# Minibinder mutations against a bacterial sensory transduction regulator

The target was a bacterial sensory transduction regulator from *Spirochaeta africana*, possibly a single domain of it.

Target sequence: MKERIRRVTLLFKELGYNIESEEYDEDAYTAGFHRAATPGGFIYIDRECRFLELAYTFLFSARLGAFLRAQMSILQDICYEFGCYYVVRTEGEDIIFTIHSKLYYAGLNYFSLKETLRDLTTAVQAVEEQVGILFDPDIEGSNYEGS

Starting minibinder: MTEEDAEELLKFIKRRIKKSFENKEKKQIFFQFSVLLLDKKTGEKVRFTQFFNIKKGKDNEKKEKEHLKKAEDYVKKIKEFLKKQ

Predicted complex (target, then binder):
């Protein structure tokens, strides 16, 4: 477990990512990752899993349900195009849309992580553009991208 | 995004943190906020990201206070950026 975490975090740092908000126990490691203006995400390392899991979560108000339902086929196509998968859940007043990517440890290296992150962040950016998540103080009001 | 919008964002983040500690079903809740702004001086996009990795256990009141402080610091950075525009 310790060596796996060290291998993964070293590769993220070599790619120029900052690792933040680390939590660790005997079974799992979680952390946030981000770099400059690109989208970040979460790292999930499970002791029992053969793959590294990466995720990015969009948090929407449940009031946007009809809007999101109208967009869903496009959002699904974005995830498919970039080799990602997604989960949608409703929790109280929130709709949680999570984009996931995975990378098996047997194939984990600098280049495979680089390409996986490129695909994940591209998918996230494409979703941001599709749902109109860009703040411009001169044009749009507050649309927040959050997880 | 105005400074007023940033204050509304802070209220939203704090509410989410408080709800996370009130949730009896989940031991760990993680989420992030990401604000993408245009830097008028450079014409480039600037992204402000904050992670909240909430793992409940001992001293949850202390942990909640620490996460609330992180939210305040995050929005303060955004406000400082907005004032320079």
């Amino acid at each position: 477990m310790k060596e796996r975490i060290r291998r993964v975090t070293l590769l993220f740092k070599e790619l120029g990512y900052n690792i933040e908000s680390e939590e660790y126990d005997e079974d799992a490691y979680t952390a946030g990752f981000h770099r400059a203006a690109t989208p970040g995400g979460f790292i999930y390392i499970d002791r029992e899993c053969r793959f590294l899991e990466l995720a990015y979560t969009f948090l929407f108000s449940a009031r946007l349900g009809a809007f999101l339902r109208a967009q869903m086929s496009i959002l699904q196509d974005i995830c498919y195009e970039f080799g990602c998968y997604y989960v949608v859940r409703t929790e109280g007043e929130d709709i949680i849309f999570t984009i996931h990517s995975k990378l098996y440890y047997a194939g984990l290296n600098y280049f495979s992580l680089k390409e996986t992150l490129r695909d994940l962040t591209t998918a996230v950016q494409a979703v941001e553009e599709q749902v109109g998540i860009l703040f411009d103080p001169d044009i749009e009001g507050s649309n927040y991208e959050g997880s | 995004m105005t400074e007023e919008d940033a204050e509304e964002l802070l209220k939203f983040i704090k509410r989410r943190i408080k709800k996370s500690f009130e949730n009896k079903e989940k031991k760990q809740i993680f989420f992030q906020f990401s604000v993408l702004l245009l830097d008028k001086k450079t014409g480039e996009k600037v992204r402000f990201t904050q992670f909240f990795n909430i793992k409940k256990g001992k001293d949850n009141e202390k942990k909640e206070k620490e996460h609330l402080k992180k939210a305040e610091d995050y929005v303060k950075k955004i406000k400082e950026f907005l004032k320079k525009q």

None of these binders was made or tested, so all structures and binding effects are predictions.

## Q28I and F30M

Mutating Q28 and F30 in the binder's first strand left predicted affinity about the same. I28 gave up glutamine's hydrogen bond to target T30 and only grazed the surface, while M30 kept the contact with target F42 and added one with T30. The pose shifted, trading some salt bridges for others. The starting design remained the incumbent, the best so far.

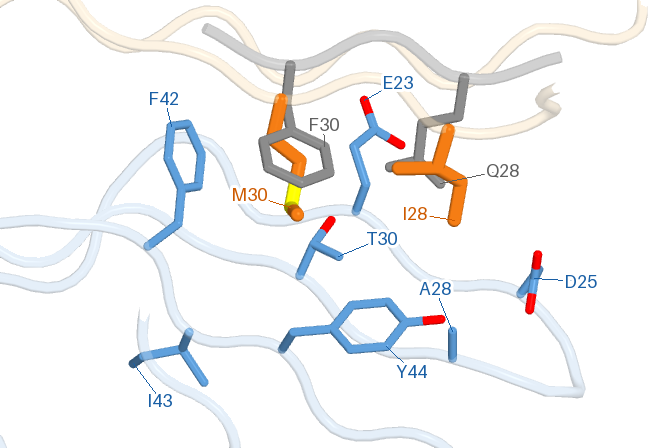
Q28I and F30M near target D25, T30 and F42, with old side chains gray, new ones orange and target residues blue. Dashes in these pictures mark polar contacts in a single prediction; some don't hold up in repeat predictions, and the text doesn't count them.

## F12L and F52Y

F12L in the first helix, paired with F52Y in the second strand, was predicted to be harmless. F12 had rested against target L59, whereas the smaller leucine only brushed target P137. Position 52 made no lasting contact with either ring. The F12 contact therefore seemed dispensable, and the incumbent stayed.

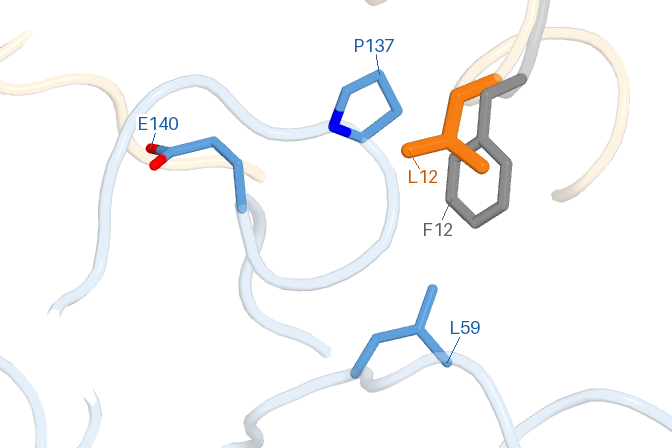
F12L with target L59, P137 and E140.

## L38N and K40Y

Predicted binding hardly moved with L38N in the first strand and K40Y in a nearby loop. L38 had only skimmed target F135, and N38, K40 and Y40 had no consistent partners, so there was probably little to lose. Neither mutation was kept.

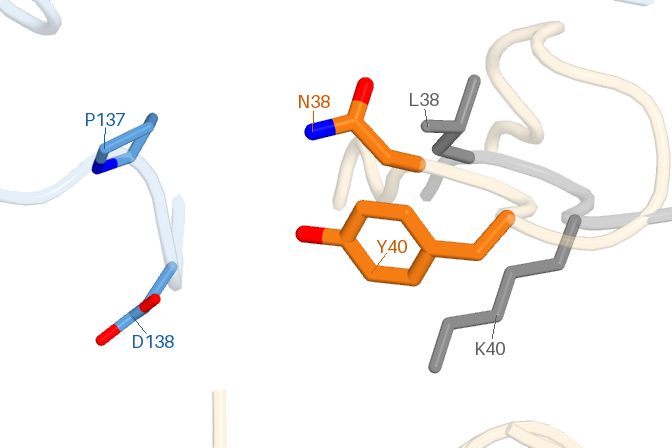
L38N and K40Y near target P137 and D138.

## L9T

L9T, in the first helix, brought a predicted gain. Leucine had made no stable contact, but the smaller, more polar threonine lay against target Y144. The pose also shifted: binder R16 replaced K26 as the salt-bridge partner of target E91, and binder F30 reached target T30. The benefit may have come from this resettling as much as from threonine's own contact. This design became the incumbent.

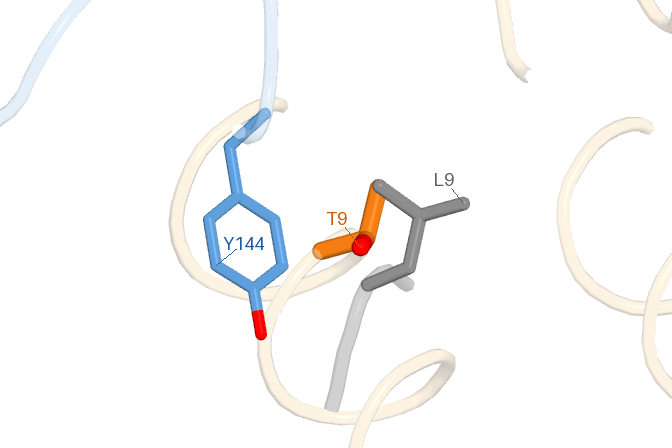
L9T beside target Y144.

## F12N and F30R

Combining F12N in the helix with F30R in the first strand was predicted to weaken binding greatly. In the incumbent, F12 lay on target Y144, and F30 on target T30 and F42. The variant could not be placed reliably, so its contacts were unknown. Polar groups may have suited these aromatic surfaces poorly, but the two effects could not be separated. The pair was dropped.

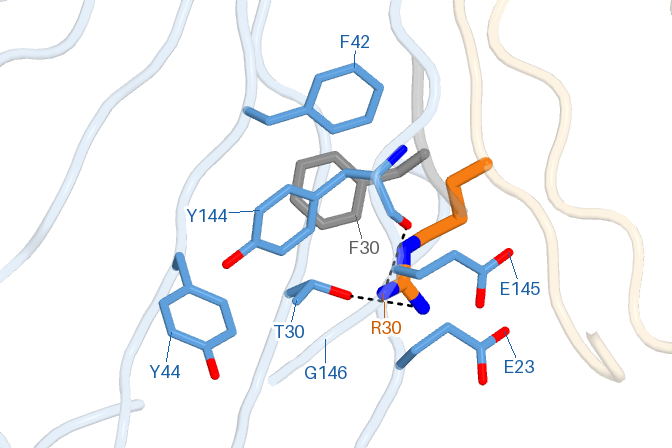
F30R near target T30, F42 and Y44.

## Q32P

Predicted affinity fell steeply with Q32P in the first strand. Q32 had sat against target F42, Y56 and S147 and shared a backbone hydrogen bond with S147. The variant had no dependable pose. Proline lacks both glutamine's reach and a backbone NH, so it plausibly disrupted packing and backbone pairing together. Q32 was retained.

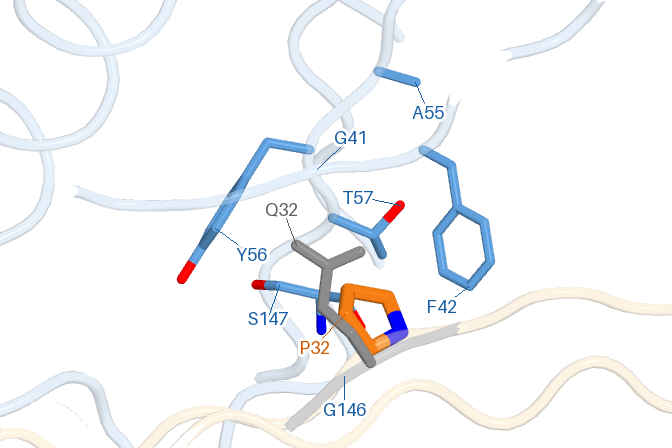
Q32P laid onto the earlier design's pose, with target F42, Y56 and S147.

## Q28R and F30P

Q28R and F30P, both in the first strand, were together predicted to be helpful. R28 exchanged a hydrogen bond to target T30 for a salt bridge with target D25 and contact with A28, a sensible match for this acidic stretch. P30 still met target F42 but left T30, against which binder N53 now packed, while binder Q32 lost touch with F42. Proline was evidently tolerable here, although neither mutation could be credited alone. Both entered the incumbent.

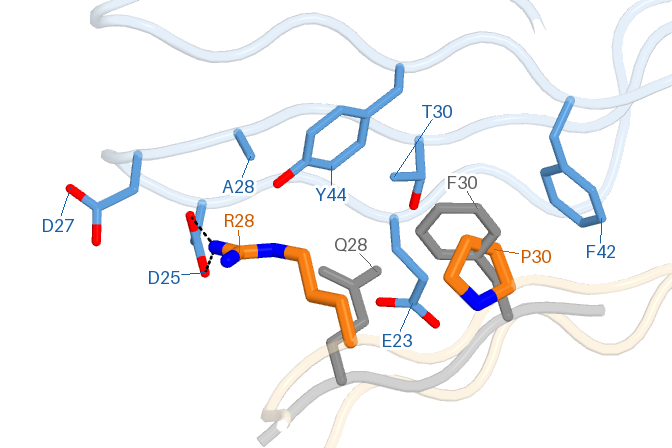
Q28R and F30P with target D25, A28, T30 and F42.

## F33Y and R47N

A large predicted loss followed F33Y in the first strand and R47N in the second. F33 had leaned on target L59 and S147. R47 had stretched along target A37, T38 and P39, hydrogen bonding to the A37 backbone and forming a salt bridge with E128. No trustworthy pose emerged. Short, neutral asparagine seemed unlikely to replace arginine, though tyrosine's hydroxyl could also have interfered. The incumbent was unchanged.

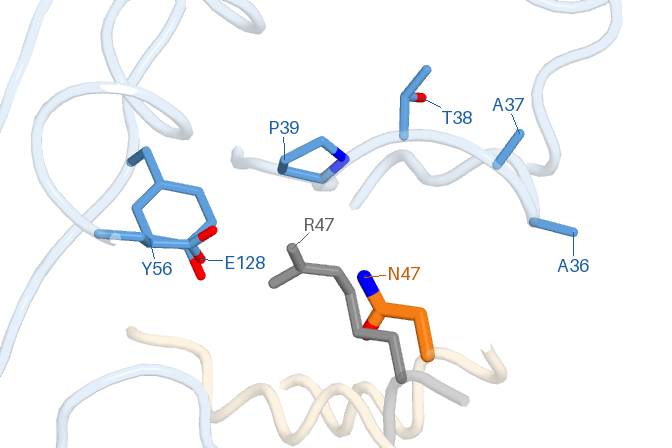
R47N with target A37, T38, P39 and E128.

## F12R and P30R

Arginines at helix position 12 and strand position 30 were predicted to be very harmful. F12 had packed against target L59 and F60, while R12 hardly reached L59. R30 kept proline's contact with target F42 and added T30, but binder R15 and K27 lost their salt bridges to target D94 and D25. Placing charges beside hydrophobic residues may have unsettled the interface. Both mutations were discarded.

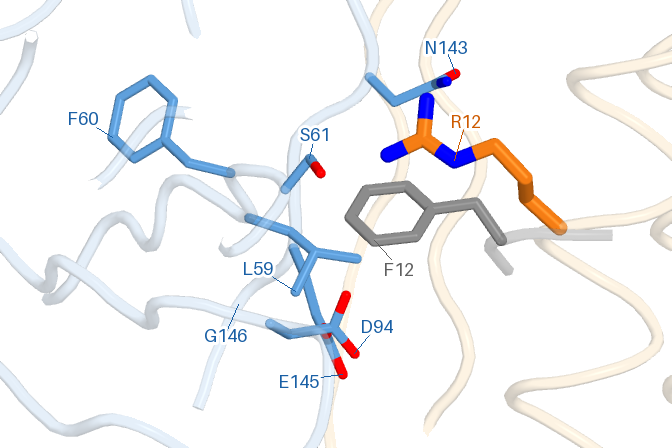
F12R near target L59, F60 and D94.

## R15K and K19R

R15K with K19R, both in the first helix, decreased predicted affinity. R15 had formed salt bridges with target E93 and D94, but lysine held only E93. R19 took over D94, where K19 had made only glancing contact, and binder K26 paired with target E91. Arginine's broad charged head may have been better placed at position 15, but the contacts did not clearly explain the loss. The incumbent stood.

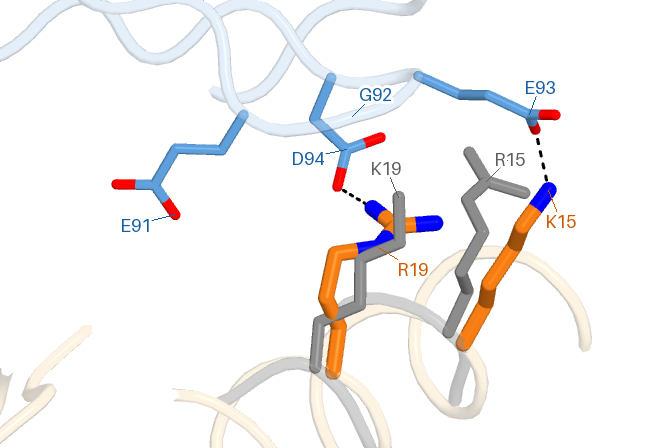
R15K and K19R facing target E91, E93 and D94.

## F12G and K19S

Predicted affinity rose when the first helix took F12G and K19S. G12 gave up phenylalanine's packing on target L59 and F60, and S19, like the lysine before it, scarcely touched the target. Elsewhere, binder Q32 regained target F42 and binder F51 reached target S21, while binder F31 left L59. Trimming the helix may have let the strands settle better, though the mutated residues' own contacts offered no explanation. The pair was carried forward as the new incumbent.

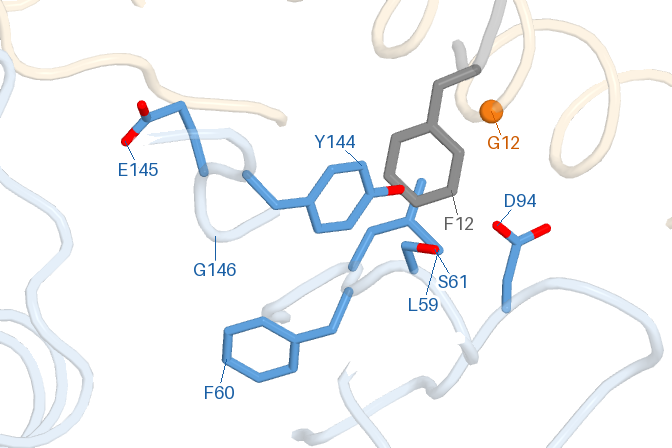
F12G near target L59, F60 and Y144.

## R28V and L37F

R28V and L37F, both in the first strand, produced a large predicted loss. V28 touched target T30 but could not keep arginine's salt bridge to D25, and binder K27 lost its bridge to D25 as well. F37 lay on target F135 just as leucine had. The lost charge pairing was the likelier cause, although it was not isolated. Neither mutation was adopted.

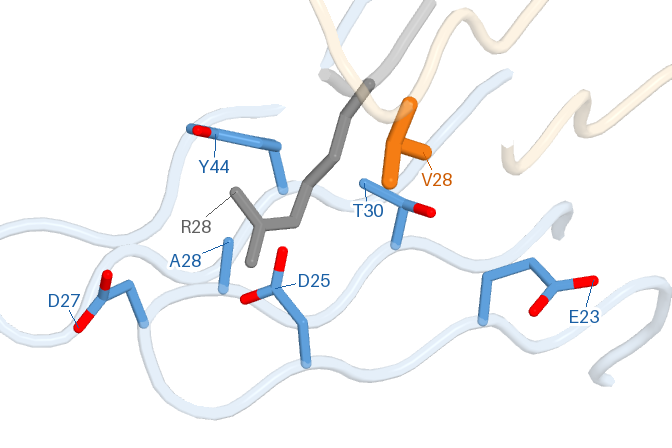
R28V with target D25, A28 and T30.

## F33M and R47H

Introducing F33M in the first strand and R47H in the second was predicted to weaken binding sharply. M33 preserved the contacts with target L59 and G146, trading S147 for E145. H47 touched only target T38, without the A37 hydrogen bond or E128 salt bridge. This again pointed toward position 47, and the incumbent was kept.

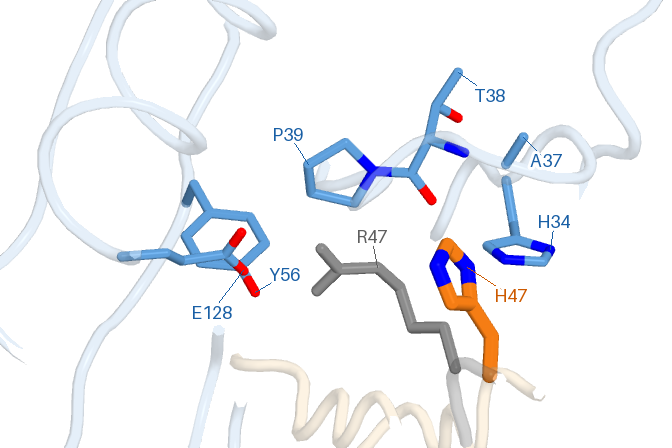
R47H with target A37, T38, P39 and E128.

## R47N

On its own, R47N in the second strand made predicted affinity fall heavily. Asparagine hydrogen bonded to the backbone of target T38 but lost the packing along A37 to P39 and the bridge to E128. Arginine's length and charge both appeared to matter. Losing R47 could thus account for the earlier paired results, leaving the effects of F33Y and F33M unresolved. R47 stayed.

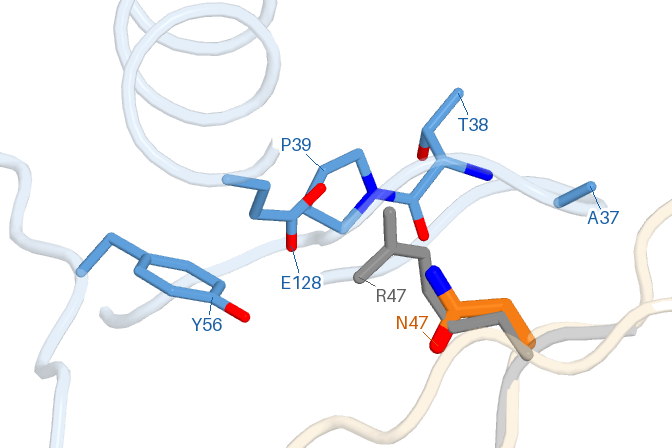
R47N beside target A37, T38, P39 and E128.

## R16H and L37P

R16H in the helix and L37P in the first strand were jointly predicted to be harmful. H16 still lay against target L59 and I96 but lacked the salt bridge to E91. P37 lost contact with target F135, and proline may have distorted a strand whose neighboring residues paired with that backbone. Binder R47 also lost its hydrogen bond to target A37. Either mutation could have been responsible, and both were set aside.

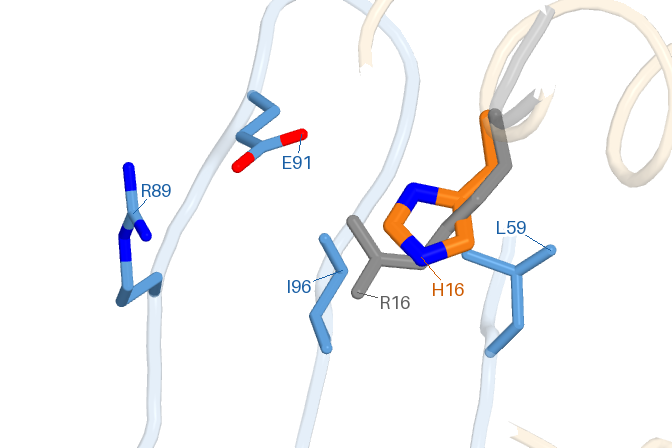
R16H with target L59, E91 and I96.

## R28I and F51H

With R28I in the first strand and F51H in the second, predicted affinity decreased greatly. I28 packed against target E23, Y24 and T30, but the D25 salt bridges from binder positions 27 and 28 disappeared. F51 had covered target E20, S21, G32, F33, H34 and F42. The smaller, polar histidine kept part of that packing and added hydrogen bonds to target E20 and the F33 and G41 backbones. These apparently did not offset the lost packing or charge pairing. The incumbent remained.

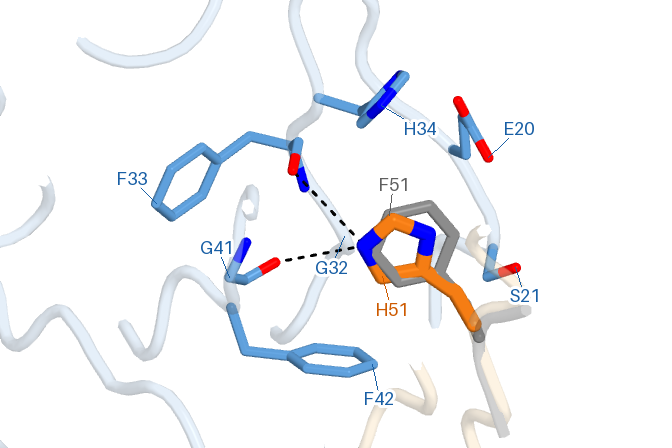
F51H with target E20, G32, F33, H34 and F42.

## The final design and what the target favors

The best design carried L9T, F12G, K19S, Q28R and F30P. It had a confidently modelled interface and was predicted to bind far better than the start.

Final minibinder: MTEEDAEETLKGIKRRIKSSFENKEKKRIPFQFSVLLLDKKTGEKVRFTQFFNIKKGKDNEKKEKEHLKKAEDYVKKIKEFLKKQ

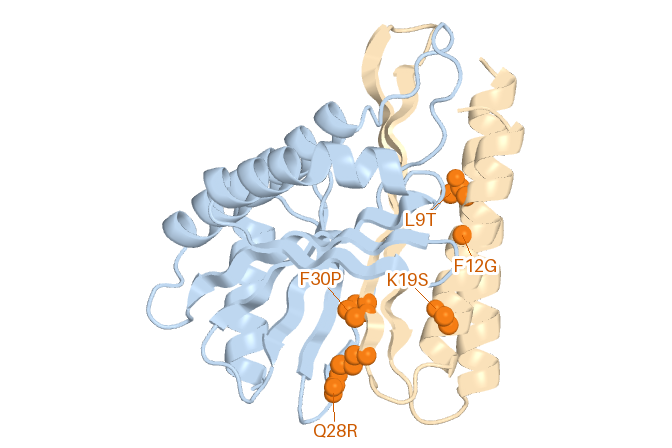
The final complex, with the target pale blue, the binder pale orange and side chains that differ from the start as orange spheres.

The predictions favored long, positively charged binder side chains facing the target's acidic residues. The clearest case was R47, lying along target A37 to P39 and reaching E128. Binder R28 at target D25, R15 at E93 and D94, and R16 at E91 followed the same pattern, though they were changed only in paired mutations.

Around target F42, the favored arrangement was uncharged: aromatic F51, compact P30 and Q32, whose backbone also bonded to target S147. Hydrophobic binder F33 and L37 met target L59 and F135, while binder S34, L36 and L38 paired with the target backbone. On the helix, the models preferred threonine at position 9 and, as a pair, small residues at 12 and 19.

The predictions argued most directly against shortening R47 or placing proline at 32. With less certainty, they also disfavored replacing R28 with a hydrophobic residue, arginine at 30, arginine or asparagine at 12, proline at 37 and histidine at 51.